# Editing a minibinder against a RelE family toxin

The surface our binder covers has two parts: an exposed strand and, beside it, a helical patch where leucines and alanines lie among lysines. It belongs to a RelE family toxin from a type II toxin-antitoxin system of Cytophagales.

Here is the target: MDSGIEPKHYTVQFDETALSDLKSLPKQAQAQILKAAKKLVQLARPSGSRQLKGYEKLYRLRTGDYRIIYAIENDILTVLIVAIGDRKQVYEDLSRRINR

And here is our 88-residue starting binder: DEENEDLFWFALKLLQAANEAVANGKDDVEDFFSKQRKSYQKLSPKAQKKFDAFMRKVKDLSVAETVLKLYDFAIKILLGDDDDDDEE

Computed backbone of the complex, before any changes:
């Protein structure tokens, strides 16, 4: 039995502020974000994802004009989405939320 | 419209609960959905009917497989796709 690497199943959670971000978007953007989040269930670092500079556990997934900022906790196979927004807004909101 | 928005956020709540159940190694879809009964009861009868049709499609799936179907269900609700009329 030599199946190689199996796809993992990550739990993809939205924190409360990310849910608020999602609610603020038009419905077409909400659908686009959910399609991107679905990809994170099966692959926590898909194409279009990059690690954020200055943050060890934060990643950014680009989807169209939007960005999803998320943390990966591999020990518990969990992705936590912490910010969603367009290119400019998402990084402004992130700095406030991380309480630097 | 209001009914679809309530159904969408119910589906999102379920999605997060299902992901938590998978993380805890649980694979009982009926037990998972029974825990959401209060939120389900707040839905309109029309929204409940749509969700019941979804439930029938996923009842034999694992919770992990159901998570993927929940994404699809929520996306359909957002885009206004009501082609589920033929699920009888």
């Amino acid at each position: 039995m030599d199946s190689g690497i199996e796809p993992k199943h990550y739990t993809v959670q939205f924190d409360e502020t990310a849910l608020s971000d999602l609610k603020s978007l038009p419905k077409q953007a909400q659908a686009q974000i959910l399609k991107a989040a679905k990809k994170l269930v099966q692959l926590a670092r898909p194409s279009g994802s990059r690690q954020l500079k200055g943050y060890e556990k934060l990643y950014r997934l680009r989807t169209g004009d939007y960005r999803i900022i998320y943390a990966i906790e591999n020990d518990i196979l969990t992705v936590l989405i912490v910010a969603i927004g367009d290119r400019k807004q998402v990084y402004e909101d992130l700095s406030r939320r991380i309480n630097r | 419209d209001e009914e679809n928005e309530d159904l969408f956020w119910f589906a999102l709540k379920l999605l997060q609960a299902a992901n938590e159940a998978v993380a805890n190694g649980k694979d009982d879809v009926e037990d998972f959905f029974s825990k959401q009964r209060k939120s389900y009861q707040k839905l309109s009868p029309k929204a409940q009917k749509k969700f019941d049709a979804f439930m029938r499609k996923v009842k034999d799936l694992s919770v992990a497989e159901t998570v993927l179907k929940l994404y699809d269900f929520a996306i359909k609700i957002l885009l206004g796709d009501d082609d589920d009329d033929d699920e009888e």

The binder meets this surface with helices 1 and 4. Every structure and every change in binding we discuss is computed, not measured. Each design is made from, and compared with, the best so far, which I call the template. Residues are the binder's unless I mark them as the target's.

## p.Phe8Leu/p.Asn19Arg/p.Tyr71Glu

According to the prediction, p.Phe8Leu/p.Asn19Arg/p.Tyr71Glu binds far worse than the starting template. Originally, Phe8 and Tyr71 both rest on target Leu34, and Asn19 hydrogen-bonds to the target's strand. The edited binder cannot be placed reliably, so I can only infer that trading away two rings and adding charges spoils the fit.

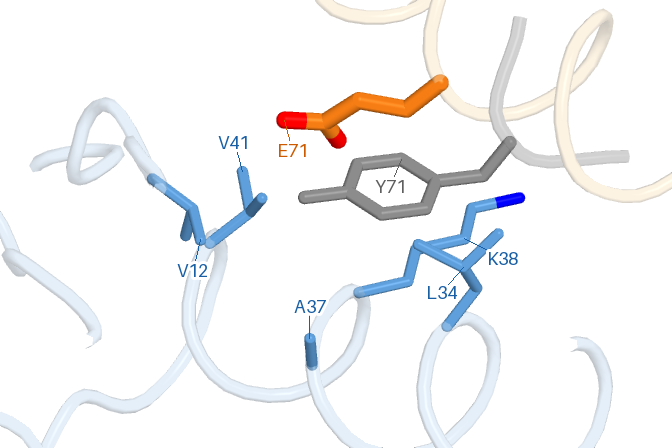
Here is p.Tyr71Glu, old side chain gray and new orange, with target Leu34, Ala37, Lys38 and Val41 in blue. Dashes in these pictures mark polar contacts in a single prediction; the text follows the consensus of the predictions, so the two can differ.

## p.Ile75Val/p.Leu78Ile/p.Leu79Phe

We expect weaker binding from p.Ile75Val/p.Leu78Ile/p.Leu79Phe than from the template. On helix 4, Ile78 keeps leucine's partners and Phe79 adds target Gln28. The shorter Val75, however, loses target Leu34, which may be the cost.

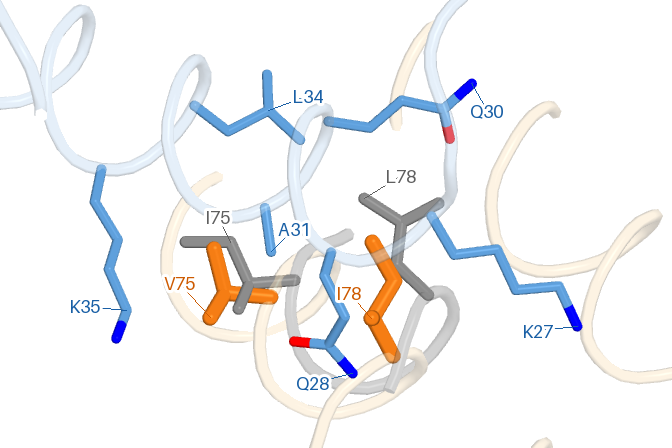
We see p.Leu78Ile/p.Ile75Val beside target Lys27, Ala31, Leu34 and Lys35.

## p.Glu5Asp/p.Trp9Ser/p.Asn19Ser

The p.Glu5Asp/p.Trp9Ser/p.Asn19Ser design is a keeper, predicted to bind better. On helix 1, Asp5 forms a salt bridge to target Lys27 that glutamate lacks. Ser9 swaps tryptophan's packing against target Leu22 and Lys23 for a hydrogen bond to that lysine, and Ser19 retains the backbone bond to target Val12. Short polar groups plausibly suit these lysines. All three edits enter the template.

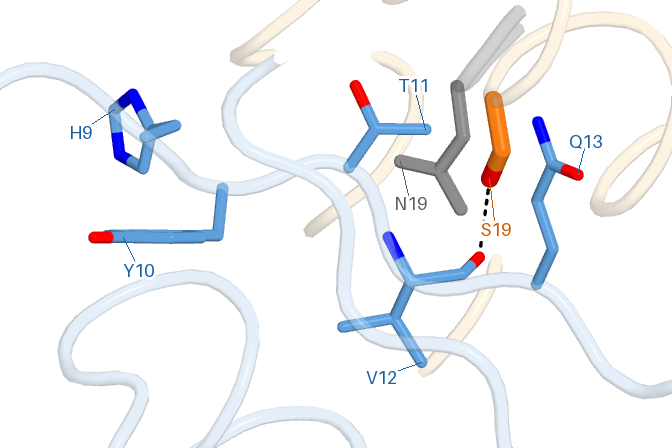
This is p.Asn19Ser beside target Thr11, Val12 and Gln13.

## p.Gln16Asn/p.Val63Leu/p.Leu78Ala

Honestly, p.Gln16Asn/p.Val63Leu/p.Leu78Ala looks like an improvement in predicted binding. Asn16 preserves glutamine's packing and backbone hydrogen bond at target Phe14, while position 63 still has no lasting partner. Ala78 keeps target Ala31 but releases target Lys27 and Gln30. Meanwhile Phe8 gains target Gln30, and Val22 settles on target Thr11. Perhaps shorter side chains let the helices seat better. This becomes our template.

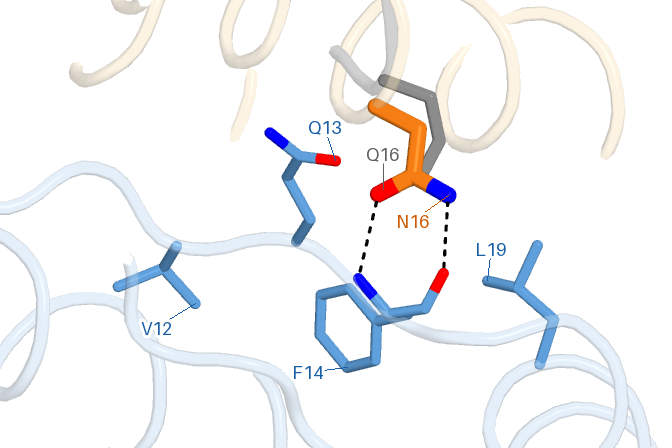
Here p.Gln16Asn faces target Gln13 and Phe14.

## p.Val22Glu/p.Ala53Arg/p.Tyr71Phe

Next comes p.Val22Glu/p.Ala53Arg/p.Tyr71Phe: predicted binding holds about level. Glu22 adds a hydrogen bond to target His9, Phe71 adds target Val12, and Arg53 on helix 3 engages nothing steadily. The extra contacts bring no evident benefit, and the template stays.

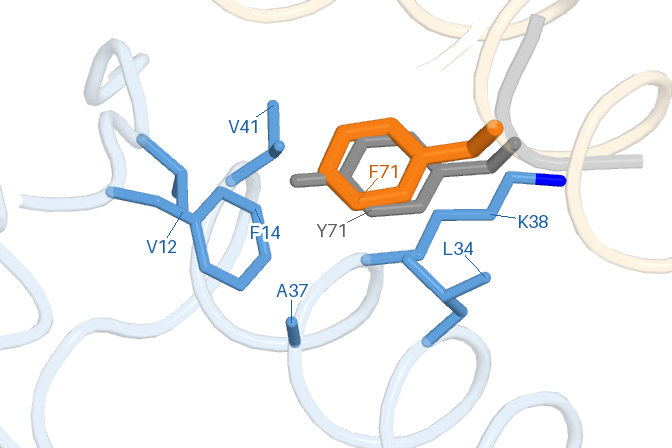
We see p.Tyr71Phe among target Val12, Leu34 and Val41.

## p.Leu15Ile/p.Val22Leu/p.Leu68Met

Modelled binding after p.Leu15Ile/p.Val22Leu/p.Leu68Met remains comparable, so we keep the template. Ile15 loses only glancing contacts, Leu22 loosens against target Thr11, and Met68 covers target Lys38 and Val41 as leucine does. These hydrophobic swaps seem tolerated.

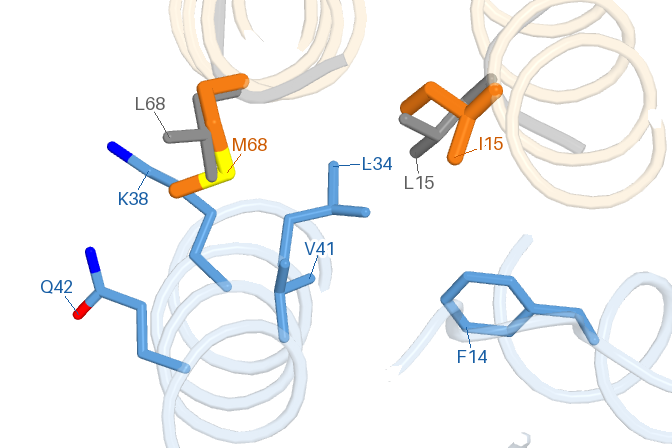
Here are p.Leu68Met/p.Leu15Ile with target Phe14, Lys38 and Val41.

## p.Phe8Leu/p.Ser19Asn/p.Tyr71Phe

The prediction has p.Phe8Leu/p.Ser19Asn/p.Tyr71Phe binding far worse than the template. Asn19 keeps the backbone bond and adds packing. But position 8 shifts from target Gln30 and Leu34 to target Lys27, and Phe71 also leaves that leucine. Uncovering this hydrophobic side chain is a likely penalty.

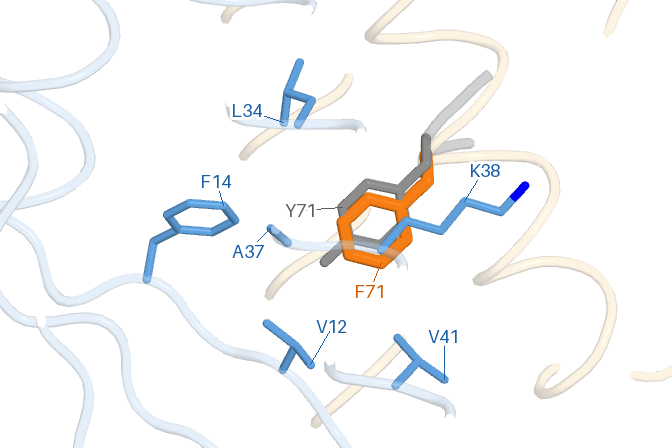
This view shows p.Tyr71Phe with target Leu34, Ala37 and Lys38.

## p.Leu15Phe/p.Asp72Ser/p.Leu79Lys

Expect much weaker binding from p.Leu15Phe/p.Asp72Ser/p.Leu79Lys. Phe15 gains packing on the target's strand, but Ser72 reduces a salt bridge with target Lys38 to a hydrogen bond, and Lys79 brings a positive charge near target Lys35. Helix 4 probably now suits these lysines less well.

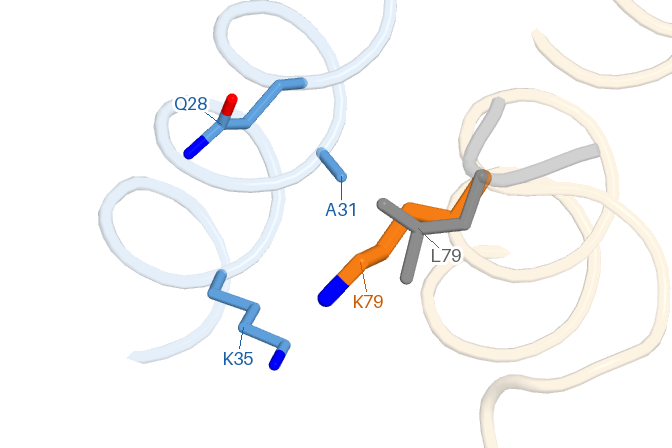
Here p.Leu79Lys sits by target Gln28, Ala31 and Lys35.

## p.Phe8Leu/p.Leu12Arg/p.Ala78Val

The p.Phe8Leu/p.Leu12Arg/p.Ala78Val design is one to drop, with far poorer computed binding. Leu12 nestles against target Leu22, Lys23 and Leu34; arginine forfeits that packing and puts like charge beside the lysine. Leu8 merely grazes target Gln30. The wider reach of Val78 apparently cannot compensate.

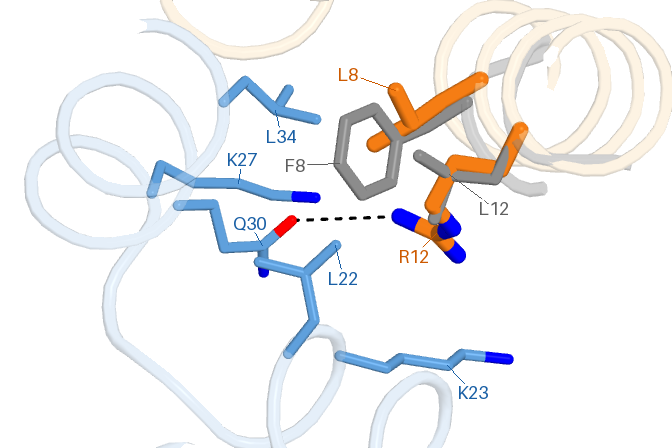
We see p.Leu12Arg/p.Phe8Leu against target Leu22, Lys23, Gln30 and Leu34.

## p.Phe8Asn/p.Ala74Val/p.Leu79Gly

Frankly, p.Phe8Asn/p.Ala74Val/p.Leu79Gly looks like a step backward in the prediction. Asn8 hydrogen-bonds to target Gln30 but abandons target Leu34, and Gly79 nearly loses target Ala31. Val74 now leans on target Leu34, possibly replacing part of the ring's cover.

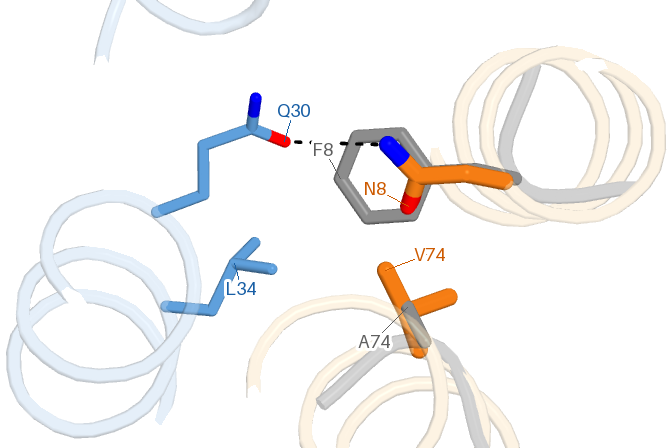
Here are p.Phe8Asn/p.Ala74Val with target Gln30 and Leu34.

## p.Glu20Asn/p.Ala23Leu/p.Ala78Gly

Now take p.Glu20Asn/p.Ala23Leu/p.Ala78Gly: predicted binding worsens sharply. Position 20 stays peripheral, Leu23 keeps target Thr11 while Val22 loses it, and Gly78 only skims target Ala31. Crowding at 23 or glycine's poor helix propensity might contribute, but the contacts hardly explain so large a fall.

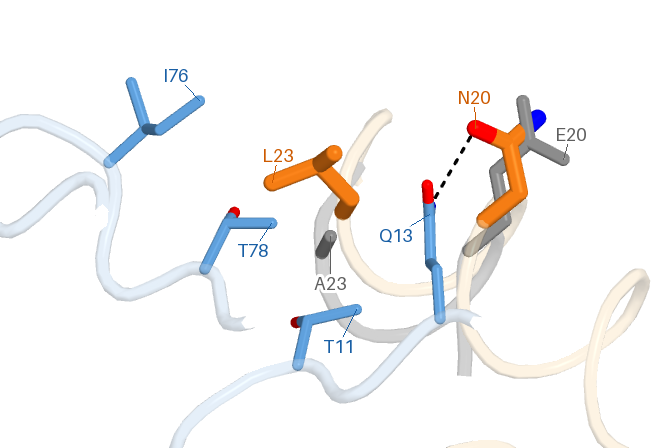
This is p.Ala23Leu/p.Glu20Asn near target Thr11 and Gln13.

## p.Asp5Asn/p.Glu20Tyr/p.Ala78Phe

Computed binding after p.Asp5Asn/p.Glu20Tyr/p.Ala78Phe deteriorates. Tyr20 gains packing on target Gln13, but neutral Asn5 loses the salt bridge to target Lys27, and Phe78 trades target Ala31 for that lysine. I suspect the missing charge matters.

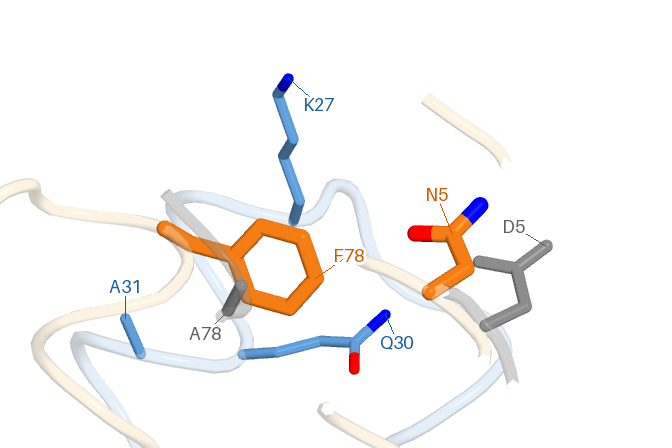
We see p.Ala78Phe/p.Asp5Asn around target Lys27, Gln30 and Ala31.

## p.Leu68Asn/p.Tyr71Phe/p.Ile75Leu

By the prediction, p.Leu68Asn/p.Tyr71Phe/p.Ile75Leu binds far worse than the template. Polar Asn68 gives up leucine's hold on target Lys38 and Val41, Phe71 also loses that valine, and Leu75 slips off target Leu34. The hydrophobic face of helix 4 seems to weaken at several points together.

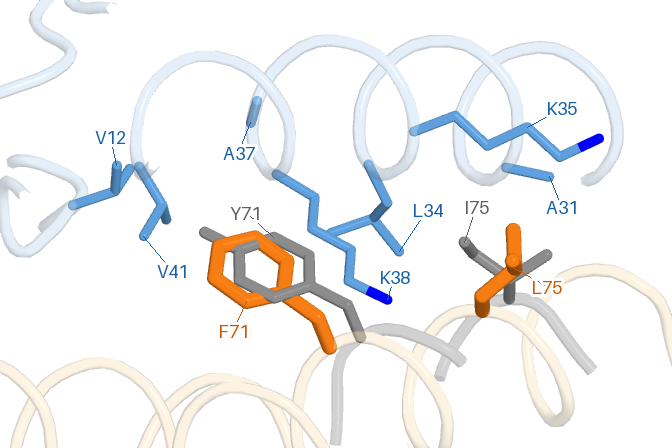
Here p.Tyr71Phe/p.Ile75Leu face target Leu34, Lys35 and Val41.

## p.Tyr71Phe/p.Ala78Pro/p.Asp81Lys

We expect p.Tyr71Phe/p.Ala78Pro/p.Asp81Lys to bind roughly on par with the template, which stays. Phe71 adds target Val12, Pro78 adds target Lys27 and Gln30, and loop position 81 remains without a steady partner. Proline may be tolerated because the helix is nearly at its end.

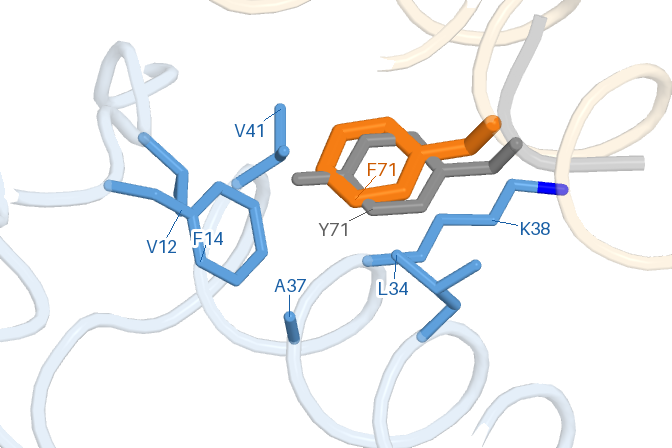
This view places p.Tyr71Phe beside target Val12, Ala37 and Val41.

## p.Asp1Ser/p.Glu20Arg/p.Tyr71Phe

The p.Asp1Ser/p.Glu20Arg/p.Tyr71Phe design is a keeper: predicted binding improves, and it becomes the template. Ser1 makes no lasting contact, and Arg20 just brushes target Gln13, like the residues they replace. Phe71, lacking the hydroxyl, gains target Val12 and loses target Val41. Since Phe71 also appears in level and poorer designs, I cannot credit it alone, and the contacts leave this gain unexplained.

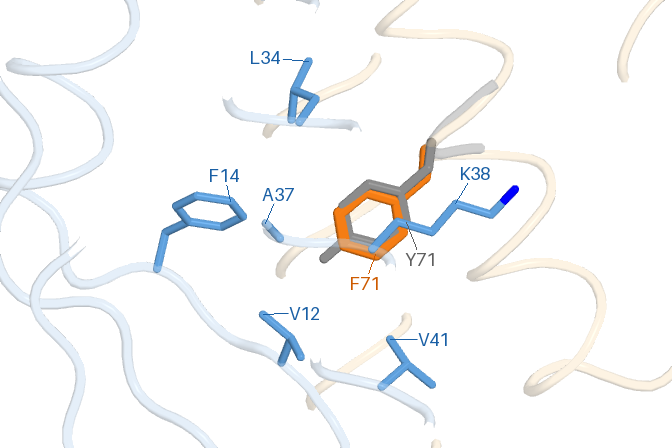
Here is p.Tyr71Phe with target Val12, Leu34 and Lys38.

## p.Val22Phe/p.Ala64Thr/p.Leu68Phe

Honestly, p.Val22Phe/p.Ala64Thr/p.Leu68Phe looks like a setback for modelled binding. Phe22 keeps target Thr11, Thr64 edges toward target His9, and Phe68 adds target Gln42. No lost contact accounts for this, though the rings may be too bulky.

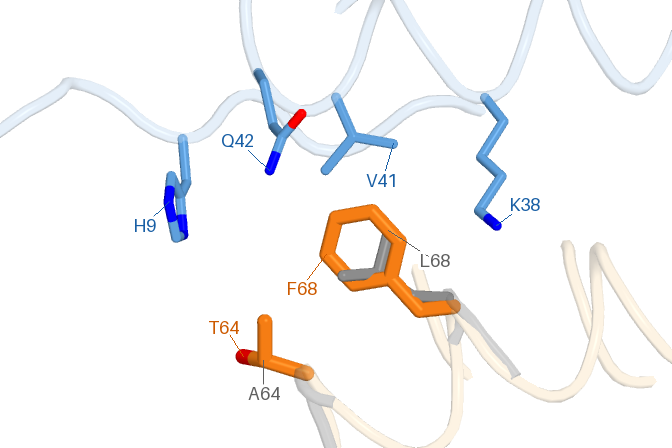
We see p.Leu68Phe/p.Ala64Thr near target His9, Val41 and Gln42.

## p.Phe8Thr/p.Leu12Met/p.Phe71Glu

Consider p.Phe8Thr/p.Leu12Met/p.Phe71Glu: predicted binding falls steeply. In the template all three positions converge on target Leu34. Afterwards there is no trustworthy arrangement to inspect, as in our other design with Glu71. Presumably polar and charged groups cannot stand in for the two rings.

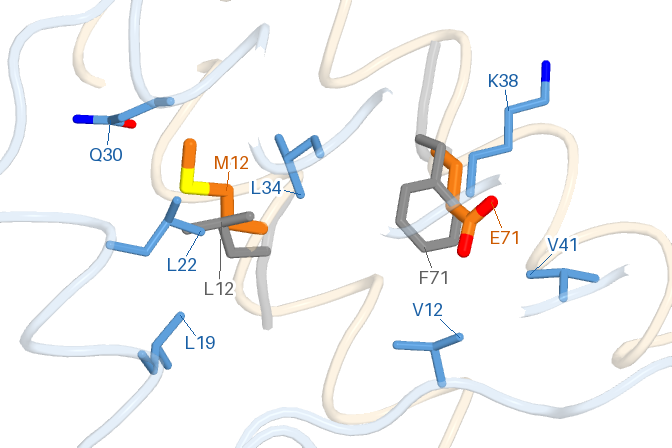
Here are p.Leu12Met/p.Phe71Glu with target Val12, Leu22 and Leu34.

## What this target wants

Our best design is the template formed by p.Asp1Ser/p.Glu20Arg/p.Tyr71Phe, which also carries p.Glu5Asp/p.Trp9Ser/p.Asn19Ser and p.Gln16Asn/p.Val63Leu/p.Leu78Ala. It is predicted to bind far better than the start, with a confidently modelled interface.

Its sequence is: SEENDDLFSFALKLLNAASRAVANGKDDVEDFFSKQRKSYQKLSPKAQKKFDAFMRKVKDLSLAETVLKLFDFAIKIALGDDDDDDEE

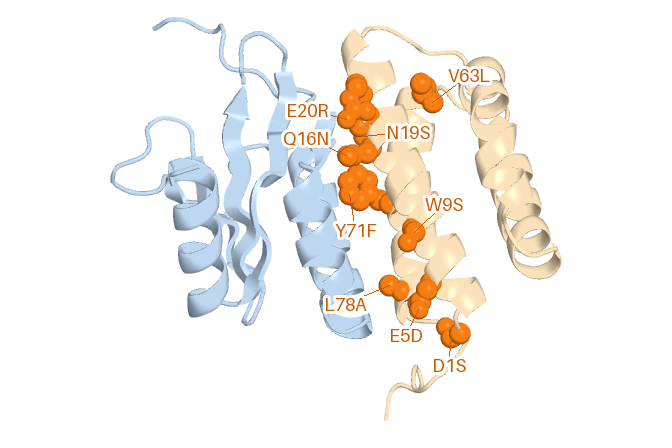
The whole final complex has the target pale blue, the binder pale orange, and side chains that differ from the start as orange spheres.

Because the edits come in threes, lessons about single positions are inferences. The predictions favor a hydrophobic cluster around target Leu34: rings at 8 and 71, leucine at 12 and isoleucine at 75. Leu68 extends it to target Val41, while Ala78 and Leu79 cover target Ala31.

Around that cluster, they favor acids, with Asp5 meeting target Lys27 and Asp72 meeting target Lys38. Along the strand they favor short side chains: polar Asn16 and Ser19 bond to the backbone of target Phe14 and Val12, and nonpolar Val22 and Ala23 rest on target Thr11.

They argue against replacing Phe8, putting polar groups at 68 or charge at 71, placing positive side chains at 12 or 79 beside the target's lysines, and ending helix 4 with glycine. Above all, the predictions favor keeping target Leu34 covered.